Side-chain edits in a minibinder against a DUF3168 protein

The binder covers a face of beta strands and neighbouring loops on a DUF3168 domain-containing protein from Comamonadaceae. Hydrophobic side chains lie among glutamates and arginines on this surface, and the 68-residue minibinder meets it mainly through helices 1 and 3. All structures and binding effects described here are computed, not measured.

Target sequence: MSNAADKCPNGVPFELGRILIDALRADSGLAGVSVLDNPERASALADGERLVFLEEQRDVPLDDPGQVQQRIYHFSVGVIARTESARLQAHGDYRLVKRILRNDCMKLITAAGVRLDGKGLLEGEVRYRLENIDVGGSLVLGAFSIEYRDPS

Starting binder: MTEREERFRGLYRLLVRFFALNLGWPATDEQIDAIADEVVEEVNPQEDFEPALDGLMAAMRIVKRRAQ

Modelled complex:
């Protein structure tokens, strides 16, 4: 069984980002949903009824003088819905995102040889912009972190 | 502009367009870009701990001001 260095040749943060976006794009509950990694095209928002975006924020070391470095990978995931009942759809899509992150992504991350630390995935602050007017839709944005160990 | 600032500028353009659409404001791409640049300056995503969440709040406030 190879370690993370063998399975993550471009580094663990890169592999974490890849696993997260691929898992979101692969889920049947998000079939036909635009899933954006680093959203560069705001115009896509006007064309779709459902959107998920992932934004990588930072990867930081913890103060650990040992041989195995503890790190925290920070990212955000947002959902936008403009469907009829956009508020209901945005909440449902966000719940689905959380399930994908906690179940599918965590399994894939450990299969890639990454050692999760602490509770692994933590959800931080969640913000809602749930408009009464359907033109712009509803948005839920959550902050997340993954605590892991990286043999340096 | 750093690569990190460029990544968050992309997110901020998305958020700015979201709020502009909510207000029924037909902002041009140039106006959206200008607001996104203002969000970058206000949030300073290079140093900010929560640049996605803080960007959401800044985008909302600035779009509402500009749409008057």
């Amino acid at each position: 069984m190879s370690n993370a260095a063998d399975k993550c040749p471009n580094g663990v943060p890169f592999e974490l980002g890849r696993i997260l976006i691929d898992a979101l794009r692969a889920d049947s509950g998000l079939a036909g949903v635009s899933v954006l990694d680093n959203p560069e095209r705001a115009s896509a928002l006007a064309d779709g009824e459902r959107l998920v975006f992932l934004e990588e924020q930072r990867d930081v070391p913890l103060d650990d003088p040992g041989q195995v470095q503890q790190r925290i990978y920070h990212f955000s995931v947002g959902v936008i819905a403009r469907t009829e009942s956009a508020r209901l759809q945005a909440h449902g899509d966000y719940r689905l995102v959380k399930r994908i992150l906690r179940n599918d992504c965590m399994k894939l991350i450990t299969a890639a040889g990454v050692r999760l630390d602490g509770k692994g995935l933590l959800e931080g602050e969640v913000r809602y912009r749930l408009e009464n007017i359907d033109v712009g839709g509803s948005l839920v944005l959550g902050a997340f972190s993954i605590e892991y160990r990286d043999p340096s | 502009m750093t690569e990190r600032e460029e990544r968050f500028r992309g997110l901020y353009r998305l958020l700015v367009r979201f709020f502009a659409l909510n207000l029924g404001w037909p902002a041009t791409d140039e106006q959206i870009d200008a607001i996104a640049d203002e969000v970058v300056e206000e949030v300073n995503p290079q140093e900010d701990f929560e640049p996605a969440l803080d960007g959401l709040m800044a985008a909302m406030r600035i779009v509402k001001r500009r749409a008057q």

Each candidate carries one edit and is compared with the parent, the best design up to that point.

1. L11V shortens Leu11 in binder helix 1, which rests against target Phe53 and Glu55. Predicted affinity falls sharply, and the parent is kept. No reliable bound arrangement emerges. Valine has less reach than leucine and suits a helix less well, and either could contribute.

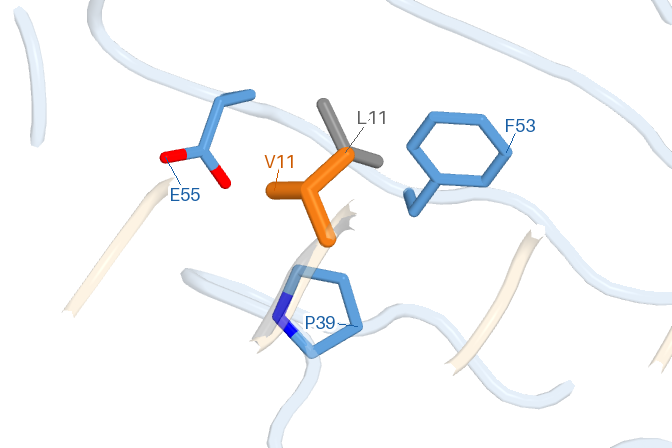
L11V overlaid on the parent's pose, with the old side chain gray, the new one orange, and target Pro39, Phe53 and Glu55 blue. Here and below, any dashes link polar atoms that lie close in one sampled model; the discussion ignores those that don't recur across predictions.

2. F18I replaces a helix 1 ring that touches target Ile80, Arg129 and Gly137 through Leu139. The candidate is expected to be a much weaker binder, so Phe18 stays. Its placement on the target is uncertain, but isoleucine probably cannot span the patch that the ring covers.

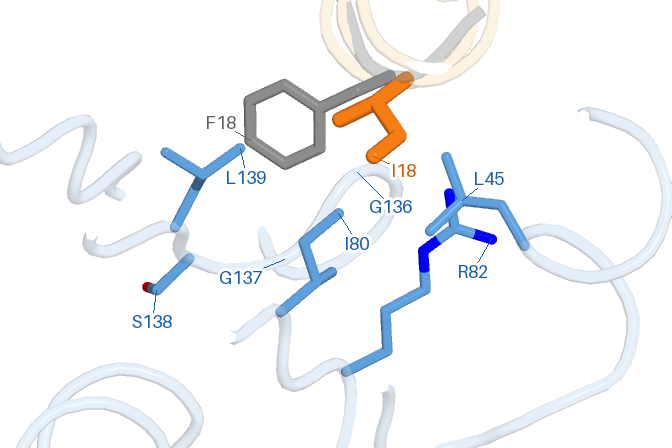
F18I overlaid on the parent's pose, near target Ile80, Gly137, Ser138 and Leu139.

3. L11R puts a long, positive side chain where binder Leu11 meets target Phe53 and Glu55. The edit is predicted to be severely damaging and is dropped. The complex cannot be modelled with confidence. Although arginine could in principle pair with the glutamate, partly burying its charge may cost more than pairing returns.

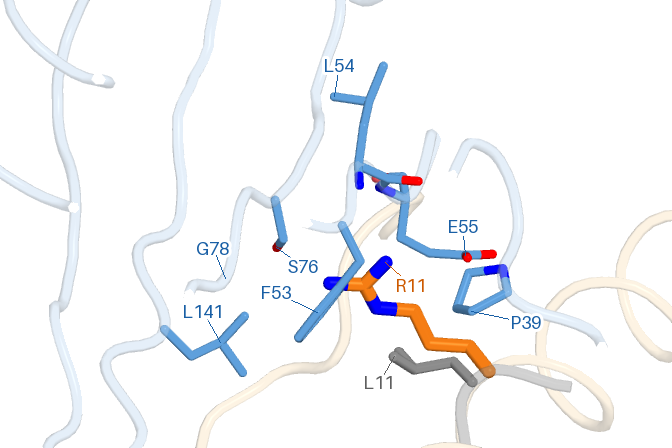
L11R overlaid on the parent's pose, near target Pro39, Phe53, Glu55 and Leu141.

4. R7Y exchanges Arg7 in binder helix 1, which forms a salt bridge with target Glu55, for tyrosine. Predicted binding is greatly reduced, and the parent stands. There is no dependable pose to inspect, though the starting interface may rely on this charge pair.

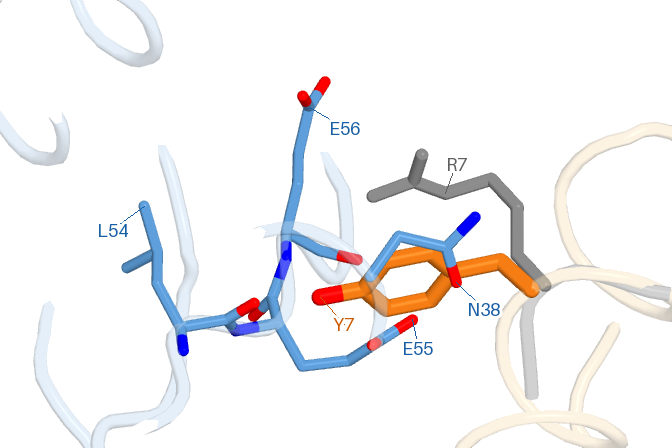
R7Y overlaid on the parent's pose, near target Asn38, Glu55 and Glu56.

5. L21P changes a helix 1 leucine that lies against target Ala46. This candidate is predicted to bind far more weakly and is set aside. Its binding mode is unresolved. Proline lacks the backbone hydrogen used in helical hydrogen bonds, so it plausibly distorts this part of the binder.

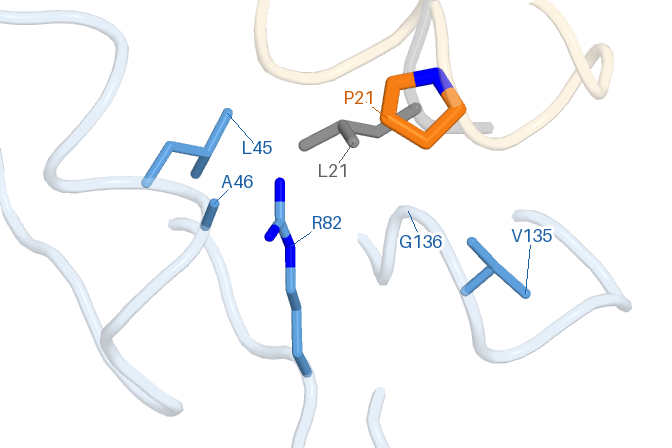
L21P overlaid on the parent's pose, near target Leu45, Ala46 and Arg82.

6. L53F enlarges Leu53 in binder helix 3, which contacts target Glu125, Arg127 and Leu141. Predicted affinity rises, and the candidate becomes the parent. The ring keeps those partners and reaches target Ala143. Elsewhere, binder Arg17 gains a hydrogen bond to the backbone of target Ala42 and touches Ser43. The wider coverage may account for the gain in this sequence context.

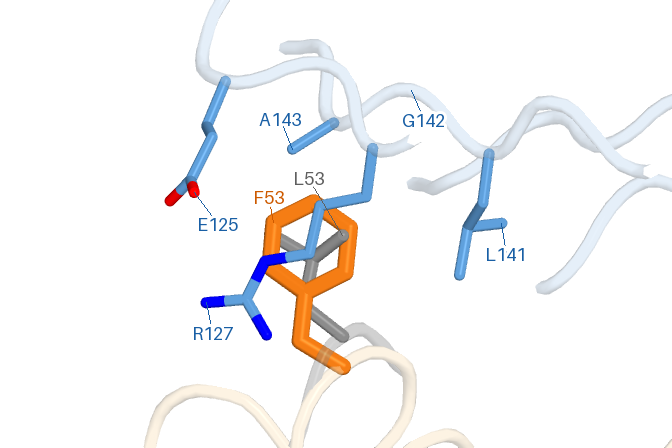
L53F beside target Glu125, Arg127, Leu141 and Ala143.

7. L11W introduces tryptophan at binder Leu11, the neighbour of target Phe53 and Glu55. A much weaker binder is expected, so leucine remains. No trustworthy model of the complex results. The double ring is probably too bulky for the space that leucine occupies.

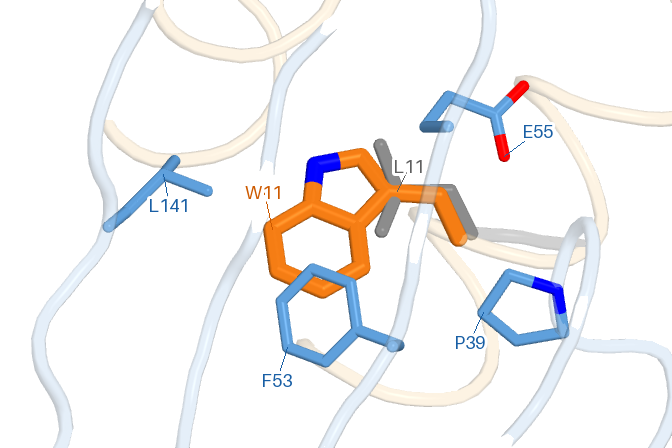
L11W overlaid on the parent's pose, near target Pro39, Phe53, Glu55 and Leu141.

8. A52D adds a negative charge in helix 3, where binder Ala52 only grazes target Gln57, Ser76 and Leu141. Predicted affinity falls steeply, and the edit is discarded. The new contacts cannot be assigned reliably. Aspartate may lose its surrounding water here without finding a compensating partner.

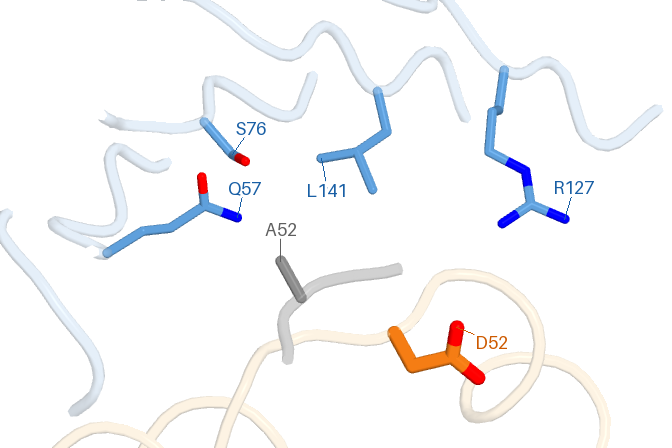
A52D beside target Gln57, Ser76, Arg127 and Leu141.

9. M57D adds a negative charge in helix 3, where binder Met57 makes only glancing contact with target Arg127. The candidate is predicted to bind more tightly and takes over as parent. Asp57 forms salt bridges with target Arg127 and Arg129, and this charge matching is the likely benefit. Helix 1 contacts also shift, with binder Arg13 meeting target Ala42 and binder Arg17 reaching target Ala44.

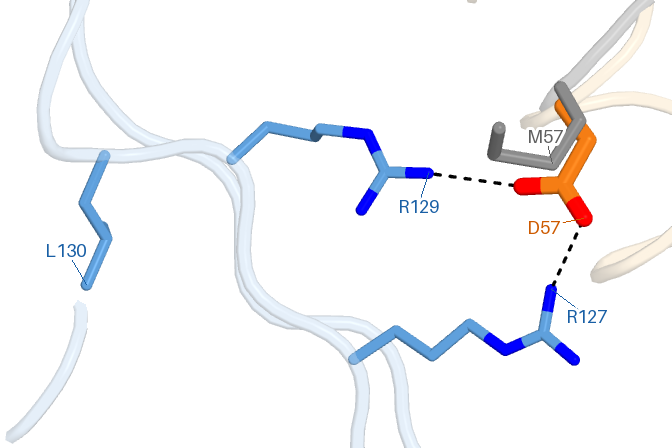
M57D beside target Arg127, Arg129 and Leu130.

10. R13Y replaces a helix 1 arginine that touches target Ala42 and hydrogen-bonds to the backbone of Glu40. Predicted binding is essentially unchanged, and the parent is retained. Tyrosine leans on target Arg41 instead, suggesting that this loop accepts more than one kind of contact.

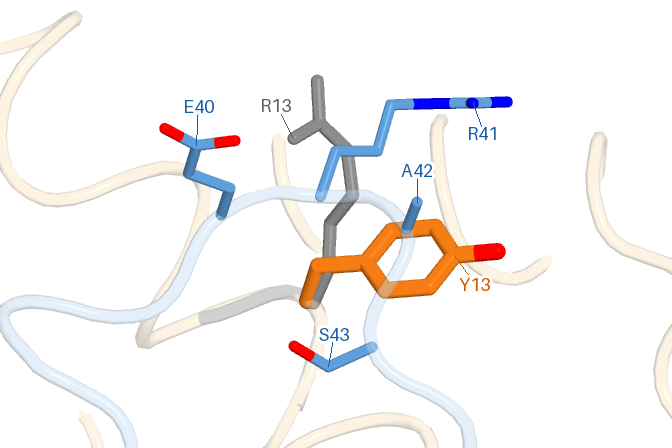
R13Y beside target Glu40, Arg41, Ala42 and Ser43.

11. R7Y is now made in a parent whose Arg7 forms both a salt bridge and a backbone hydrogen bond with target Glu56. The edit is predicted to be tolerated, with no clear gain, and is not carried forward. Tyrosine keeps the hydrogen bond and lies against target Asn38, Pro39, Glu55 and Glu56. The contrast with candidate 4 suggests that a binder carrying both Phe53 and Asp57 depends less on this arginine.

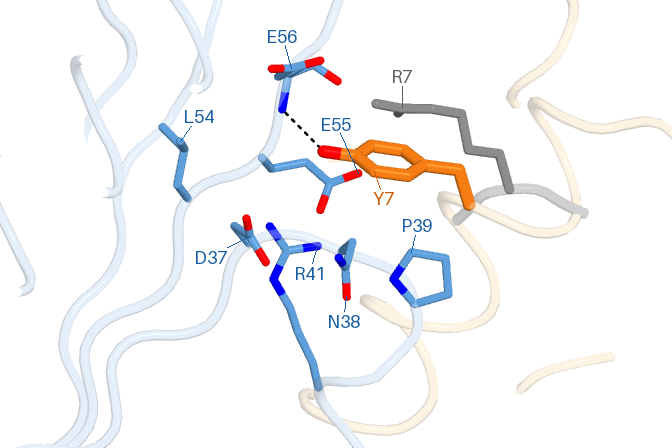
R7Y beside target Asn38, Pro39, Glu55 and Glu56.

12. L14Y alters a helix 1 leucine nestled among target Leu45, Leu51, Phe53 and Ile80. Predicted binding is strongly reduced, so Leu14 stays. Of those partners, tyrosine keeps only Leu51, and it also touches target Leu36 and Pro39. Hydrogen bonds to target Pro39 and Glu40 disappear elsewhere. The larger, hydroxyl-bearing ring apparently fits the hydrophobic cluster poorly.

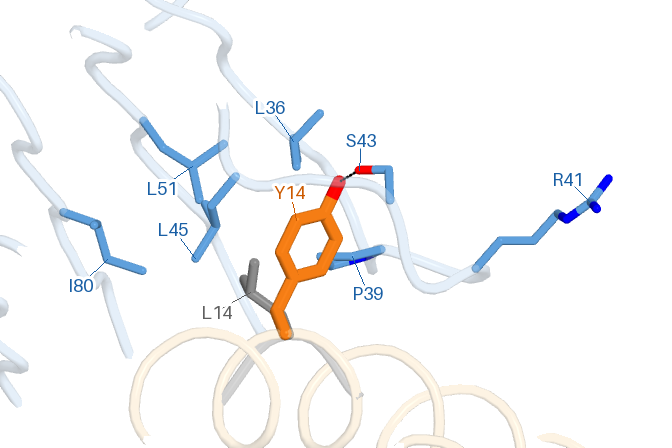
L14Y beside target Leu36, Pro39, Leu45, Leu51 and Ile80.

13. N22S shortens a helix 1 asparagine that touches target Gly136 and hydrogen-bonds to the backbone of Gly137. Predicted affinity holds about level, leaving the parent in place. Serine loses the bond and merely brushes target Ile133 and Gly136. The bond probably adds little, perhaps because water can replace it.

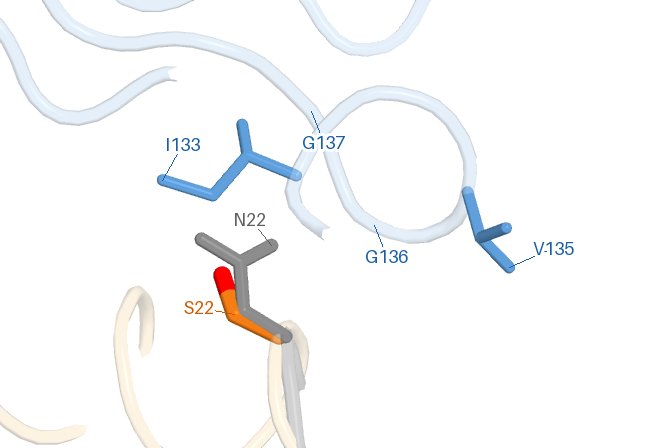
N22S beside target Ile133, Val135, Gly136 and Gly137.

14. L11F places a ring at binder Leu11, which now has a backbone hydrogen bond with target Pro39 besides touching Phe53 and Glu55. The candidate is predicted to bind more weakly and is not kept. Phenylalanine contacts all three and target Leu141, but the backbone bond is lost, as is the hold of binder Arg13 on target Glu40 and Ala42. Extra bulk may disturb the seating of helix 1.

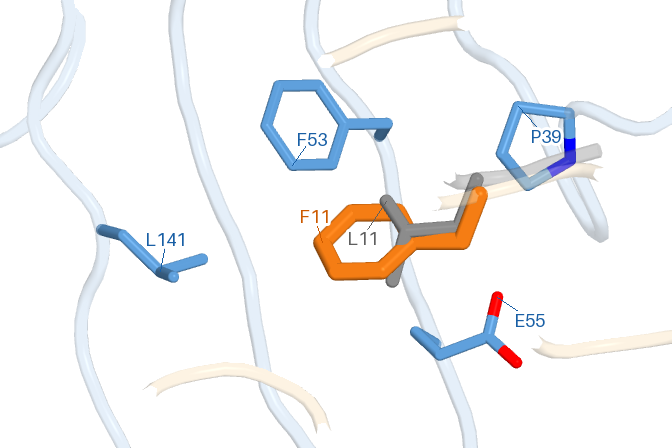
L11F beside target Pro39, Phe53, Glu55 and Leu141.

15. L11V trims the same binder leucine, with its contacts to target Pro39, Phe53 and Glu55. Predicted affinity falls, though less steeply than in candidate 1, and the parent stands. Valine still touches target Pro39 and Glu55 but misses Phe53, while binder Leu56 loses target Leu139. Together, the edits at position 11 suggest a need for leucine's particular size and shape.

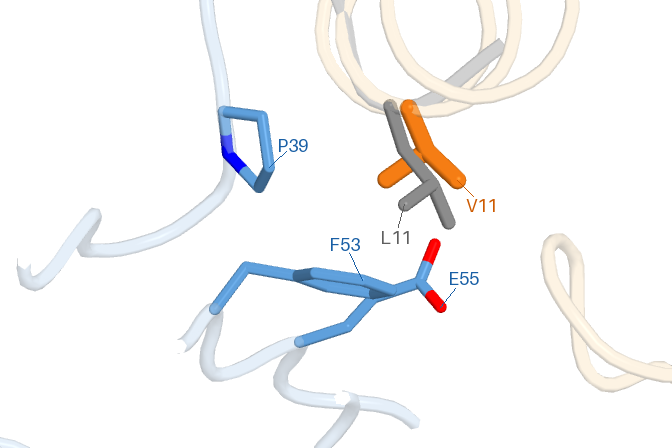
L11V beside target Pro39, Phe53 and Glu55.

16. F53L returns leucine to helix 3, where binder Phe53 contacts target Glu125, Arg127, Leu141 and Ala143. Predicted binding is improved, and the edit is kept. Leucine gives up target Ala143, but its backbone gains a hydrogen bond to target Arg127, and the backbone of binder Asp48 gains one to target Arg58. Candidate 6 favors the opposite exchange, and the two backgrounds differ only at binder position 57. Leucine may better accommodate target Arg127 once Asp57 engages it.

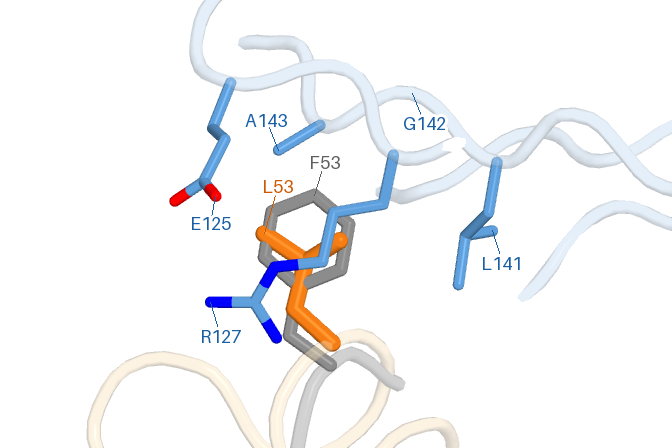
F53L beside target Glu125, Arg127, Leu141 and Ala143.

The best design overall is candidate 16: MTEREERFRGLYRLLVRFFALNLGWPATDEQIDAIADEVVEEVNPQEDFEPALDGLDAAMRIVKRRAQ

It differs from the start only by M57D and is expected to be a much stronger binder, with a confidently modelled interface.

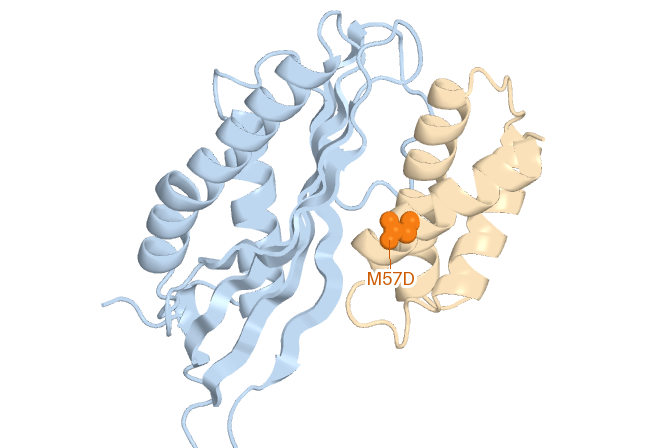
The final complex, with the target pale blue, the binder pale orange and the M57D side chain as orange spheres.

Against this target, the predictions favor closely fitted hydrophobic side chains with matching charges alongside. On binder helix 1, that means Leu11 against target Phe53, Leu14 among target Leu45, Leu51 and Ile80, and the Phe18 ring spanning target Ile80 and Leu139. On helix 3, they favor Asp57 opposite target Arg127 and Arg129, with leucine at position 53 when that aspartate is present. Binder Leu56 also covers target Leu139 and Leu141, although no edit tests it.

Binder positions 13 and 22 appear more forgiving, while arginine is the safer choice at position 7 because tolerance of tyrosine depends on the background. The predictions argue against shrinking, enlarging or charging Leu11, and against tyrosine at 14, isoleucine at 18, proline at 21 and aspartate at 52. Added negative charge is favored where it pairs directly with the target's arginines.